Mutations in a Minibinder Against a Burkholderiales Ap4A Hydrolase

An arginine in a loop stands out at this site: it offers a positive charge for pairing and a long side chain for packing, and several binder residues gather on it. The target is a diadenosine tetraphosphate (Ap4A) HIT family hydrolase from Burkholderiales, and the binder is an 84-residue minibinder built mainly from helices. Every structure and every effect below was computed by a structure prediction model, and none has been tested by experiment.

Target sequence: MTSNRTKPPEMECRFCRIGAGRAHLSHDRVLMDSDDYFAIASIGGFIEGWTLVCAKRHTLNFSDDYGRSALREFVSEVASVVSSVYGPIVAFEHGVRRNGSLTGCGTDHAHLHLVPLRESLVQRVCAYDRARAWVRGPSSDVGHLTGSHEYLLMADSVEALWTSAYVSNVSEPQSQFFRKVLAAQHGFDGQSDYRSFPFAETTARTSKRLGEIACERFPSAVA

Starting binder sequence: MSEKEKKQQELLKKVRNLWRKIQKRLKKRGMGDPSDASFESIEEFFEDDPDDQELLLEFLEAFDLLFELEGYYLEYDKDDRRRR

The two are predicted to dock like this:
């Protein structure tokens, strides 16, 4: 006799659930969607416009995707929407390699952060962690540069993401690294844990505003 | 303090309390750093105890309600129209 109790929907990988069209939590609203990727507002996004591009397939990181035109096109579309409202954006990824990752943000599933920022993320990160070494190159090289290591990836623009991103291998626990850097920069030092500091009002504004603009710009065929 | 602010504070306090309880139970079960635990990991640690599963569900419900409340207020907050 099988032990056949289904787990509550909330226990499944969150991004897998959303990508399969089973998003029934209010904070999982899909803003934009393609065959392979979707976009949502980031929980704990204390900067209005903070958006995630997530893989629909359960994969741990984007190292195999950065060379794909499907990702480039979708990221460009999302970035166009975000920047039209909030100005210049930066990009970063916590590149995990396993469940229980060193670098993750609470979900071990590929997602790329697109965040409105009027300053250089690269300069702020380098000032925050002066000892960390970075290798500069196109994000399509991340798999080669990192091998089996978890990684941090950042770029000061979407164009730079494709051409001149910065990559660093992670060998010690570094969870929520970029959230911690941005929190310190924005007067929210110590508030990078989104489960304690969800910033629900800001996240909801991001979701509502970007959802409306995306609908206006990409009024896809009904259904 | 407005009714909106009062409700938001109440829910946020509940979310933080539940999350703190979850982290404490994860640590008791041997997780070294529960603050960054994925939901998949939490589910695994809690799978054999219905009280732990109920605690996780209580957290998720409170967390979702916090966002639902914010969405509701944004529809009725005229001052936010300038941000569109």
């Amino acid at each position: 006799m099988t032990s056949n109790r289904t787990k509550p929907p909330e226990m499944e990988c969150r991004f897998c659930r959303i990508g399969a069209g089973r998003a029934h939590l209010s904070h999982d609203r899909v803003l934009m969607d393609s065959d392979d990727y979707f976009a949502i507002a980031s929980i704990g996004g204390f900067i209005e416009g903070w958006t995630l591009v997530c893989a629909k397939r359960h994969t741990l990181n984007f190292s195999d995707d950065y060379g794909r035109s499907a990702l480039r096109e979708f990221v460009s579309e999302v970035a166009s929407v975000v920047s039209s409202v909030y100005g210049p954006i930066v990009a970063f990824e916590h590149g995990v390699r396993r469940n229980g990752s060193l670098t993750g943000c609470g979900t071990d599933h590929a997602h790329l952060h697109l965040v409105p920022l009027r300053e250089s993320l690269v300069q702020r990160v380098c000032a925050y962690d002066r000892a960390r070494a970075w290798v500069r190159g196109p994000s399509s090289d991340v798999g080669h540069l990192t091998g089996s290591h978890e990684y941090l990836l950042m770029a000061d623009s979407v164009e730079a993401l494709w051409t001149s991103a910065y990559v660093s291998n992670v060998s010690e626990p570094q969870s929520q690294f970029f959230r911690k850097v941005l929190a310190a920069q924005h007067g929210f030092d110590g508030q990078s844990d989104y489960r304690s500091f969800p910033f629900a009002e800001t996240t909801a504004r991001t979701s509502k505003r970007l959802g409306e603009i995306a609908c206006e710009r990409f009024p896809s065929a009904v259904a | 303090m407005s009714e909106k602010e009062k409700k938001q504070q109440e829910l946020l306090k509940k979310v933080r309390n539940l999350w703190r309880k979850i982290q404490k139970r994860l640590k008791k079960r041997g997780m070294g750093d529960p603050s960054d635990a994925s939901f998949e990991s939490i589910e695994e640690f809690f799978e054999d105890d219905p009280d732990d599963q109920e605690l996780l569900l209580e957290f998720l419900e409170a967390f979702d309600l916090l966002f639902e409340l914010e969405g509701y207020y944004l529809e009725y907050d005229k001052d936010d129209r300038r941000r569109r």

That arginine is the target's Arg195. In the starting model, the binder's Trp19 and Phe59 packed against it, as did Phe39, while Ala37 gave it a backbone hydrogen bond. Nearby, the binder's Phe67 filled a largely nonpolar patch formed by the target's His27, Ile43, Pro198, Ala200 and Thr203. Each mutant below was compared with the running best, which at first was the starting design.

1. The mutant F59D/G71E was predicted to destabilize the complex severely, and the running best stayed. Both positions lie on the binder's helix 3. Phe59 had packed on the target's Arg195, and Gly71 had only grazed Ala204. The model found no dependable placement for the mutant, so its new contacts cannot be read. One inference is that aspartate was too small and polar to replace the phenylalanine's packing; the larger, charged Glu71 may also have contributed.

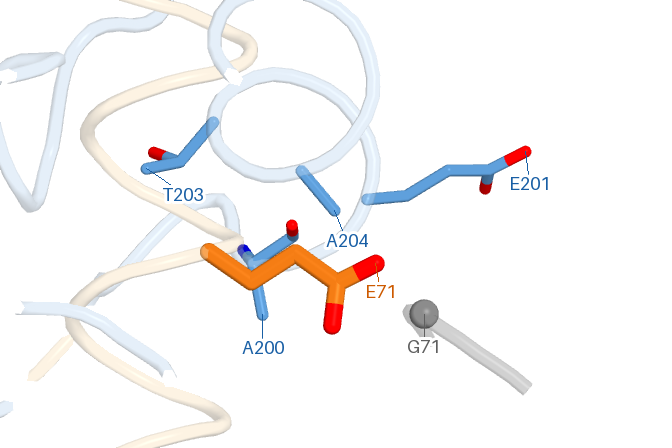
G71E laid onto the earlier pose, with the old side chain gray, the new one orange, and the target's Ala200, Glu201, Thr203 and Ala204 blue. Throughout, dashed lines are the polar contacts of just the one model drawn; the text counts only contacts that most of the models share.

2. The mutant E47S/F67L/R84K ranked far worse and was set aside. Glu47 and Arg84, both in binder loops, had no steady target contact before or after. On helix 3, Phe67 had packed on the target's His27, Ile43, Pro198, Ala200 and Thr203; Leu67 kept only His27 and Ile43. The binder's Leu66 also lost Pro198 and Ala200. Leucine's smaller, non-aromatic side chain probably filled the patch less well.

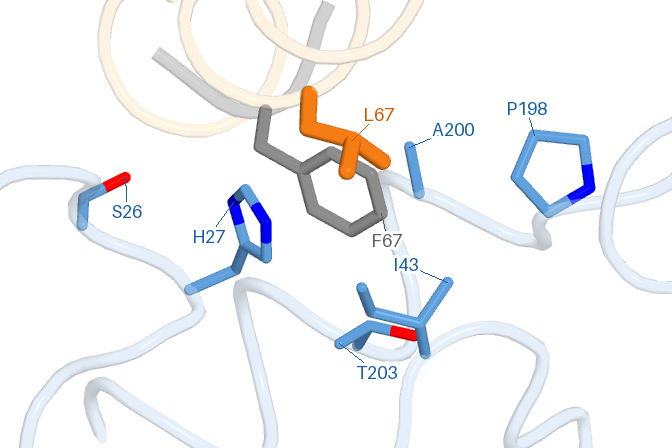
F67L beside the target's Ser26, His27, Ile43, Pro198, Ala200 and Thr203.

3. The mutant Q8L/I42L/E68D was predicted to be neutral, so the running best was unchanged. Gln8, on helix 1, touched nothing steadily in either form, and residue 42, on helix 2, stayed at the edge of the target's Arg195. On helix 3, Glu68 had made a backbone hydrogen bond to the target's Ser26; Asp68 reached Ser26 with its side chain instead. Both residues are acidic, which may be why the exchange cost little.

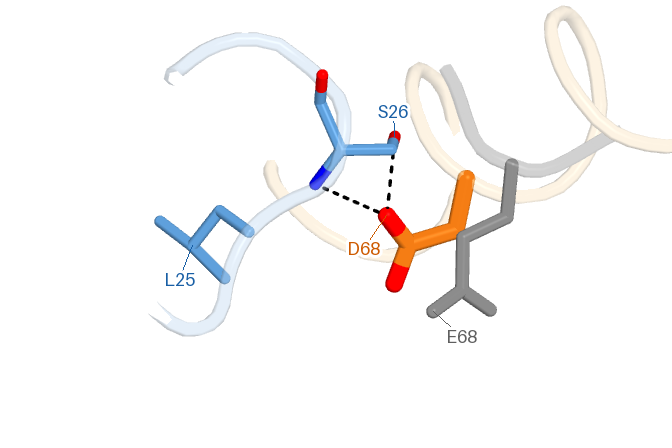
E68D beside the target's Leu25 and Ser26.

4. The mutant S41Q/L56F/F67M underperformed the running best in silico and was not kept. On helix 2, Gln41 packed on the target's Gly100, which Ser41 had only brushed. On helix 3, Phe56 still packed on Met11, as Leu56 had, and Met67 kept all five of Phe67's partners. The binder's Leu66, however, lost Pro198 and Ala200. That loss may have contributed, though the mutant does not show which mutation caused it.

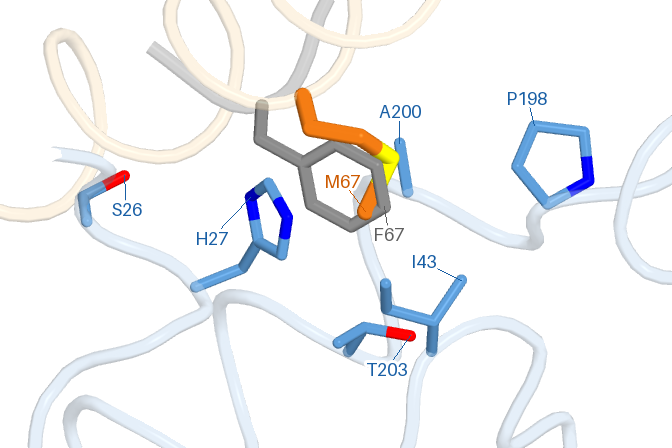
F67M beside the target's Ser26, His27, Ile43, Pro198, Ala200 and Thr203.

5. The mutant E43M/D64N/E70S was expected to hurt binding greatly, leaving the running best in place. Glu43, on helix 2, had packed on the target's Met11, and Asp64, on helix 3, on Leu25. Glu70, also on helix 3, had packed on Ala200 and Glu201, although its charge matched that of Glu201. No reliable pose emerged. The mutant removed three negative charges from the binder, but the result could not say which of them mattered.

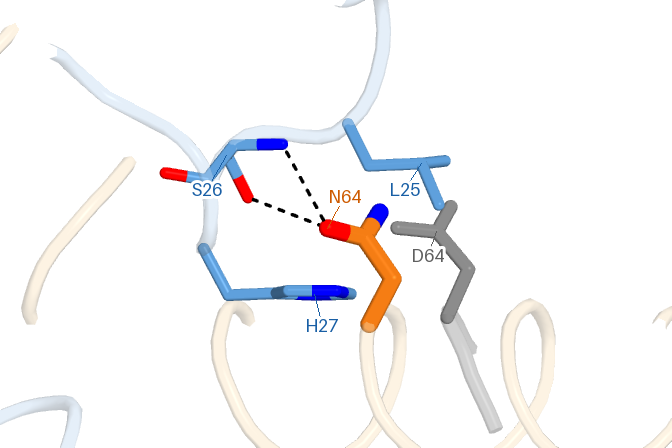
D64N beside the target's Leu25, Ser26 and His27.

6. The mutant E43M/D64N, tried without the change at position 70, also ranked far worse and was dropped. Glu43 and Asp64 had the same packing to lose, on the target's Met11 and Leu25, and again the model could not settle on a pose. This pair was therefore enough for a large predicted loss without E70S. Removing two acidic side chains is a plausible cause, but the two mutations were not separated.

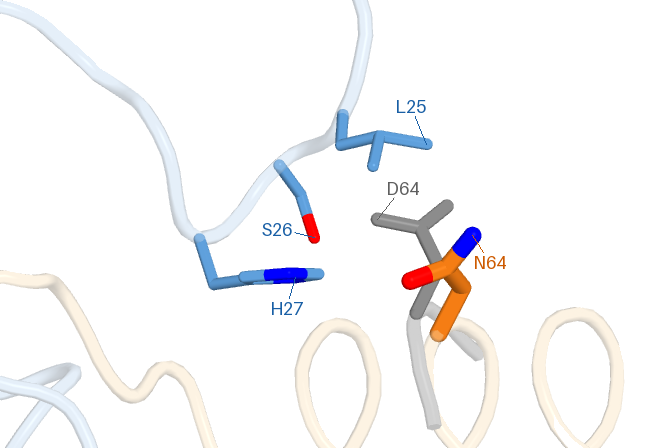
D64N laid onto the earlier pose, beside the target's Leu25, Ser26 and His27.

7. The mutant E43M/D64N/F67M was predicted to destabilize the complex by a wide margin, so the running best held. It added a methionine at position 67, where Phe67 had packed on the target's His27, Ile43, Pro198, Ala200 and Thr203. Once more there was no trustworthy pose. Because E43M/D64N had already done as badly, this mutant revealed little about methionine.

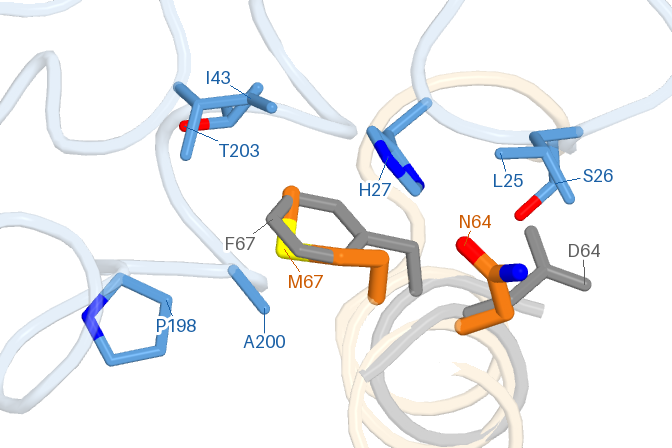
F67M and D64N laid onto the earlier pose, beside the target's Leu25, Ser26, His27, Ile43, Pro198, Ala200 and Thr203.

8. The mutant F59D/R83T underperformed heavily in silico and was rejected. Arg83, in the binder's tail, had no steady target contact, whereas Phe59 had packed on the target's Arg195. The pose was again unreliable. F59D was now common to two failed mutants with different partners, which makes it the likelier cause. An acid might have been expected to suit an arginine, but the predictions suggest that nonpolar bulk counted for more here.

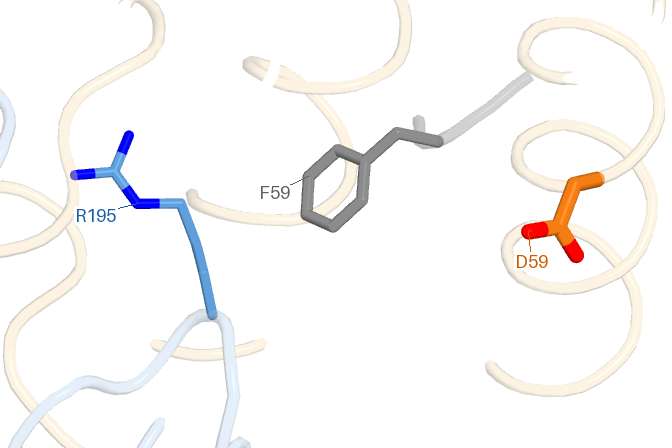
F59D laid onto the earlier pose, beside the target's Arg195.

9. The mutant A37L/G71A was predicted to stabilize the complex and became the new running best, so both mutations were carried forward. Leu37, in a loop, kept the backbone hydrogen bond to the target's Arg195, and Ala71 grazed Ser26 as well as Ala204. Elsewhere, the binder's Glu68 gained side-chain hydrogen bonds to Ser26, while Asp36 lost one to Gln176 and Glu75 lost its salt bridge with Lys208. The new side chains' own contacts barely changed, so they do not explain the gain.

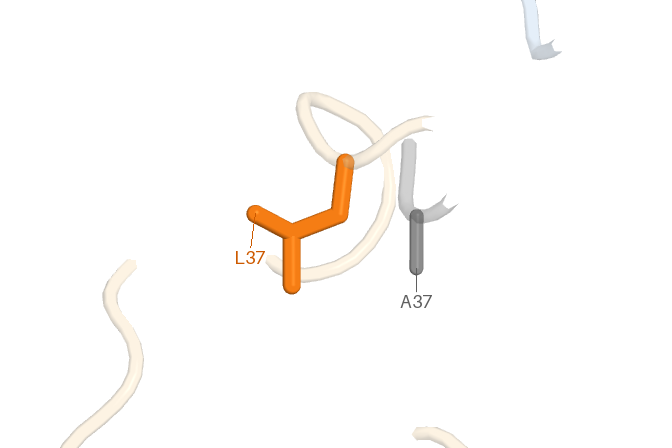
A37L, with no target residue close enough to be drawn.

10. The mutant K14E/F39D/F67M ranked about level with the running best, which stayed. Residue 14, on helix 1, had no steady contact in either form. At the start of helix 2, Phe39 had packed on the target's Arg195; Asp39 formed a salt bridge with it, plus hydrogen bonds to Gly106 and Tyr194. Met67 lost Ile43 and Pro198. The new charge pairing may have offset the thinner packing.

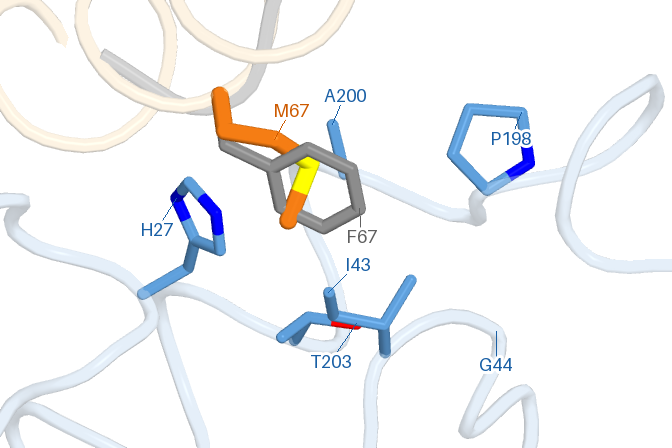
F67M beside the target's His27, Ile43, Gly44, Pro198, Ala200 and Thr203.

11. The mutant F39K/E40Y/E75W was expected to hurt binding badly and was discarded. Phe39 had packed on the target's Arg195, Glu40 had sat near the like-charged Asp108, and Glu75, on helix 3, had barely met Lys208. No dependable pose resulted. Lys39 would have set a positive charge near Arg195, a plausible source of repulsion, but the three mutations were not tested apart.

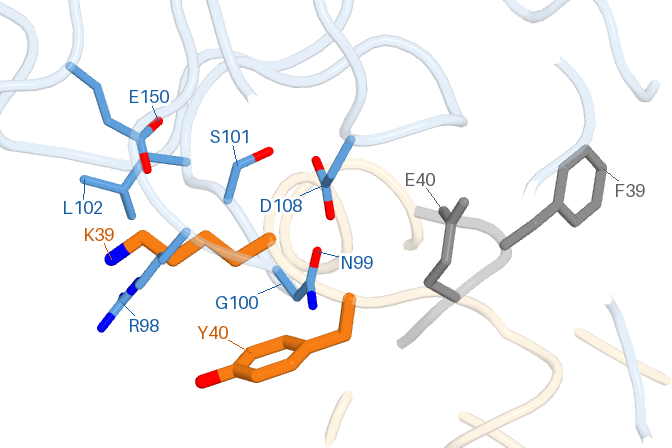
E40Y and F39K laid onto the earlier pose, beside the target's Arg98, Asn99, Gly100, Ser101, Leu102, Asp108 and Glu150.

12. The mutant S41N/F67T/E70I ranked far worse, and the running best survived. Asn41 gained contacts with the target's Gly106 and Thr107, and Ile70 kept Ala200 and Glu201 while adding Ala204. Thr67, however, packed only on Ala200. The whole pose shifted, and the binder's Arg16 and Trp19 lost hydrogen bonds to Ser196 and Asp193. Threonine was probably too small to fill the patch that Phe67 had occupied.

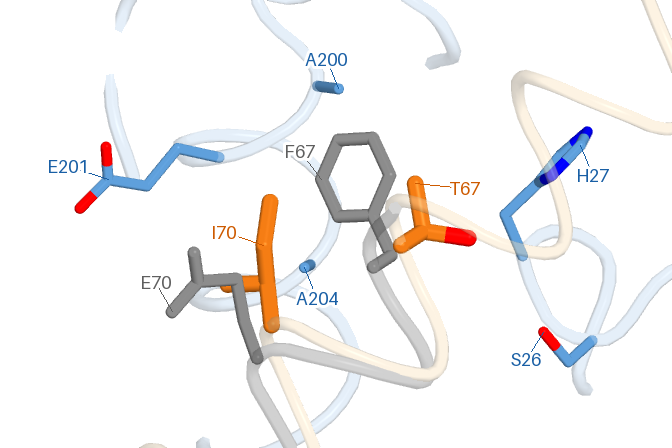
F67T and E70I, with the old binder laid onto the new pose, beside the target's Ser26, His27, Ala200, Glu201 and Ala204.

13. The mutant L74H/E75D underperformed in silico and was not adopted. Near the end of helix 3, Leu74 had packed on the target's Ala204, Arg205 and Lys208; His74 kept only Arg205. Residue 75 remained at the margin of Lys208. The more polar histidine likely gave up useful nonpolar packing, though E75D was not tested alone.

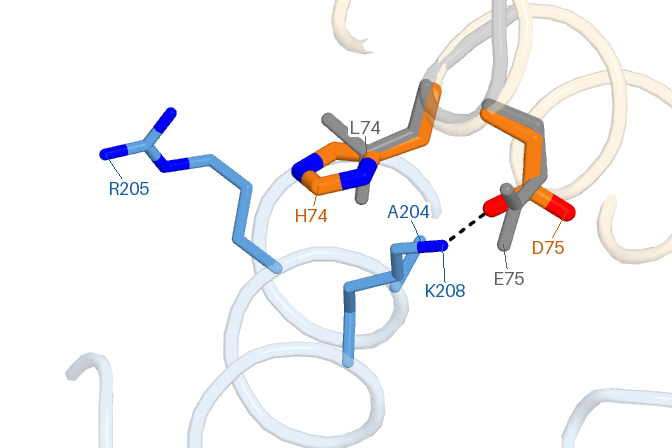
L74H and E75D beside the target's Ala204, Arg205 and Lys208.

14. The mutant F39D/S41Q/F67M was predicted to be neutral, and nothing was carried forward. Asp39 again formed a salt bridge with the target's Arg195, and Gln41 packed on Gly100. Met67 again lost Ile43 and Pro198, and the binder's Glu43 and Leu60 lost their contacts with Met11. As before, a new ionic contact may have balanced the lost packing.

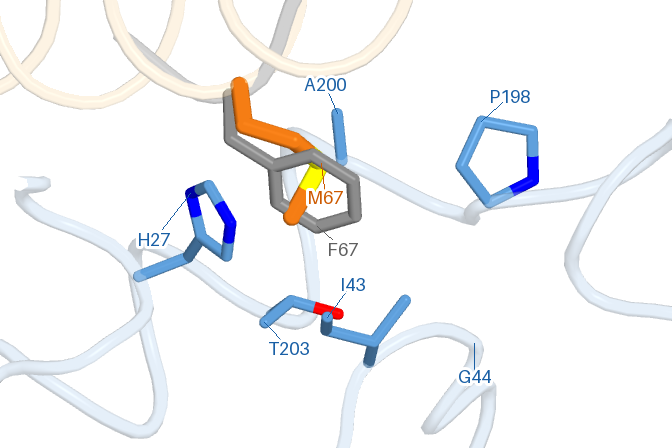
F67M beside the target's His27, Ile43, Gly44, Pro198, Ala200 and Thr203.

15. The mutant E40I/F63W was predicted to destabilize the complex strongly, so the running best remained. Ile40 packed on the target's Asp108, to which it could offer no polar partner. Trp63, on helix 3, kept Phe63's contacts with Ile43, Tyr194 and Pro198 and added Arg195. The binder's Glu43 lost a hydrogen bond to Met11, and Asp64 lost packing on His27. These modest losses do not fully explain so large a drop.

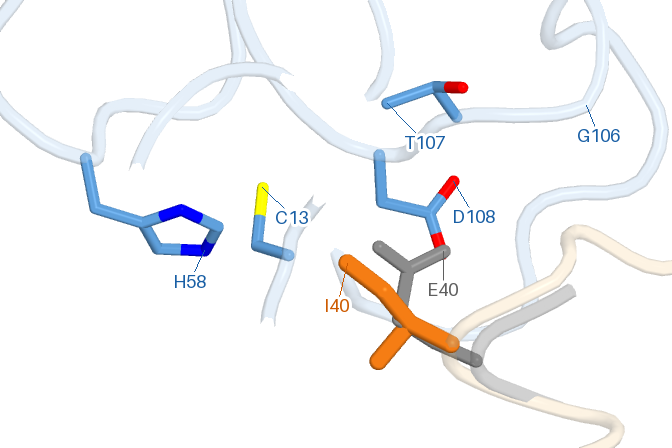
E40I beside the target's Cys13, His58, Gly106, Thr107 and Asp108.

16. The mutant D36E/S41R/F59L ranked worse and was left behind. In the loop before helix 2, Asp36 had made a hydrogen bond to the target's Ser175; Glu36 lost it but formed a salt bridge with Lys180. Arg41 packed on Gly100. Leu59 had no steady contact where Phe59 had packed on Arg195, and the binder's Glu68 lost its hydrogen bonds to Ser26. Leucine's smaller side chain may have been one cause among several.

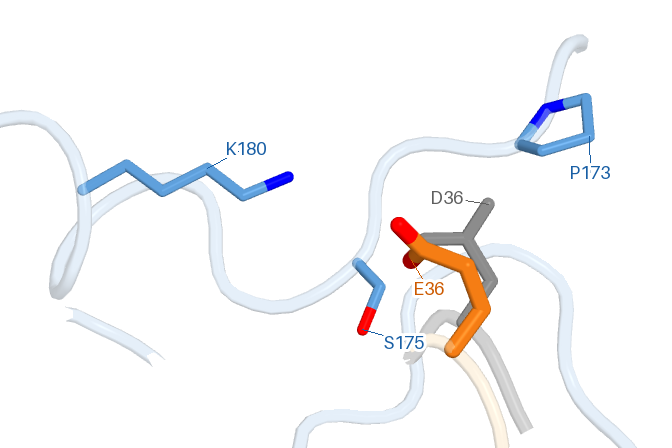
D36E beside the target's Pro173, Ser175 and Lys180.

17. The mutant E40Q/E68N came out level with the running best, which was retained. Glu40 had placed a like charge near the target's Asp108; Gln40 instead made a hydrogen bond to that residue's backbone. Asn68 kept the hydrogen bonds to Ser26 but not the packing on Leu25. Both replacements were polar and uncharged, which probably suited these contacts without improving the whole.

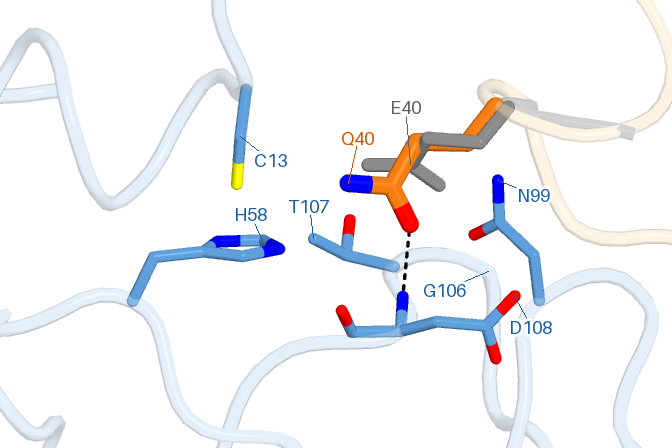
E40Q beside the target's Cys13, His58, Asn99, Gly106, Thr107 and Asp108.

18. The mutant F39D/E47G/L56F outperformed the running best in silico and replaced it, with all three mutations carried forward. Asp39 exchanged packing on the target's Arg195 for a salt bridge with it. Gly47 gave up a salt bridge with Arg5, and Phe56, like Leu56, only skimmed Met11. The binder's Phe63 also gained packing on Arg195. Opposite charges at position 39 offer a plausible reason, but the mutations were not separated.

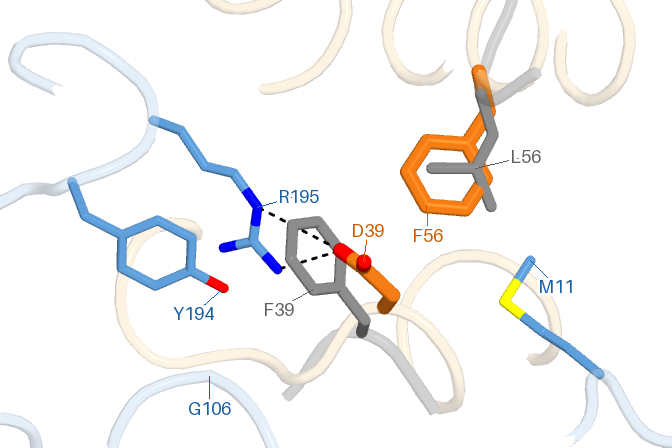
F39D and L56F beside the target's Met11, Gly106, Tyr194 and Arg195.

The overall best was therefore the last mutant, which carried A37L/G71A and F39D/E47G/L56F together and was predicted to bind better than the starting design.

Final binder sequence: MSEKEKKQQELLKKVRNLWRKIQKRLKKRGMGDPSDLSDESIEEFFGDDPDDQELFLEFLEAFDLLFELEAYYLEYDKDDRRRR

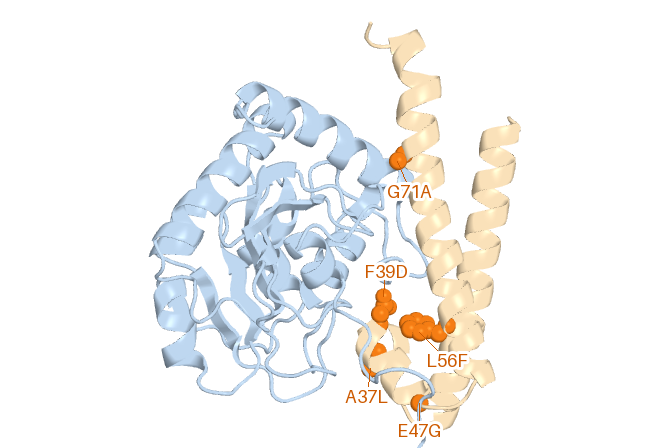
The whole final complex, with the target pale blue, the binder pale orange, and the side chains that differ from the start shown as orange spheres.

What this target wants from a binder, according to the predictions, is nonpolar bulk on helix 3 framed by well-placed polar groups. Position 67 favored phenylalanine against the target's His27, Ile43, Pro198, Ala200 and Thr203. Mutants with leucine or threonine there ranked far worse, while methionine gave mixed results, always in company. Position 59 favored phenylalanine beside Arg195, since neither aspartate nor leucine appeared in a successful mutant. Position 74 seemed to favor leucine over histidine, although the only test included a second mutation.

Around that core, aspartate at position 39 could pair with Arg195 and appeared only in neutral or improved mutants; lysine there appeared in a failed one. Position 68 accepted glutamate, aspartate or asparagine, all able to reach Ser26. Position 40 tolerated glutamine near Asp108, whereas isoleucine and tyrosine came with large losses. The predictions also favored keeping Glu43 and Asp64, at least as a pair. Leu12, Arg16, Trp19 and Leu66 made contacts in the final model but were never mutated, so their importance remains an expectation. What the predictions advise against is shrinking the aromatic side chains at positions 59 and 67, or removing the acids at 43 and 64 together.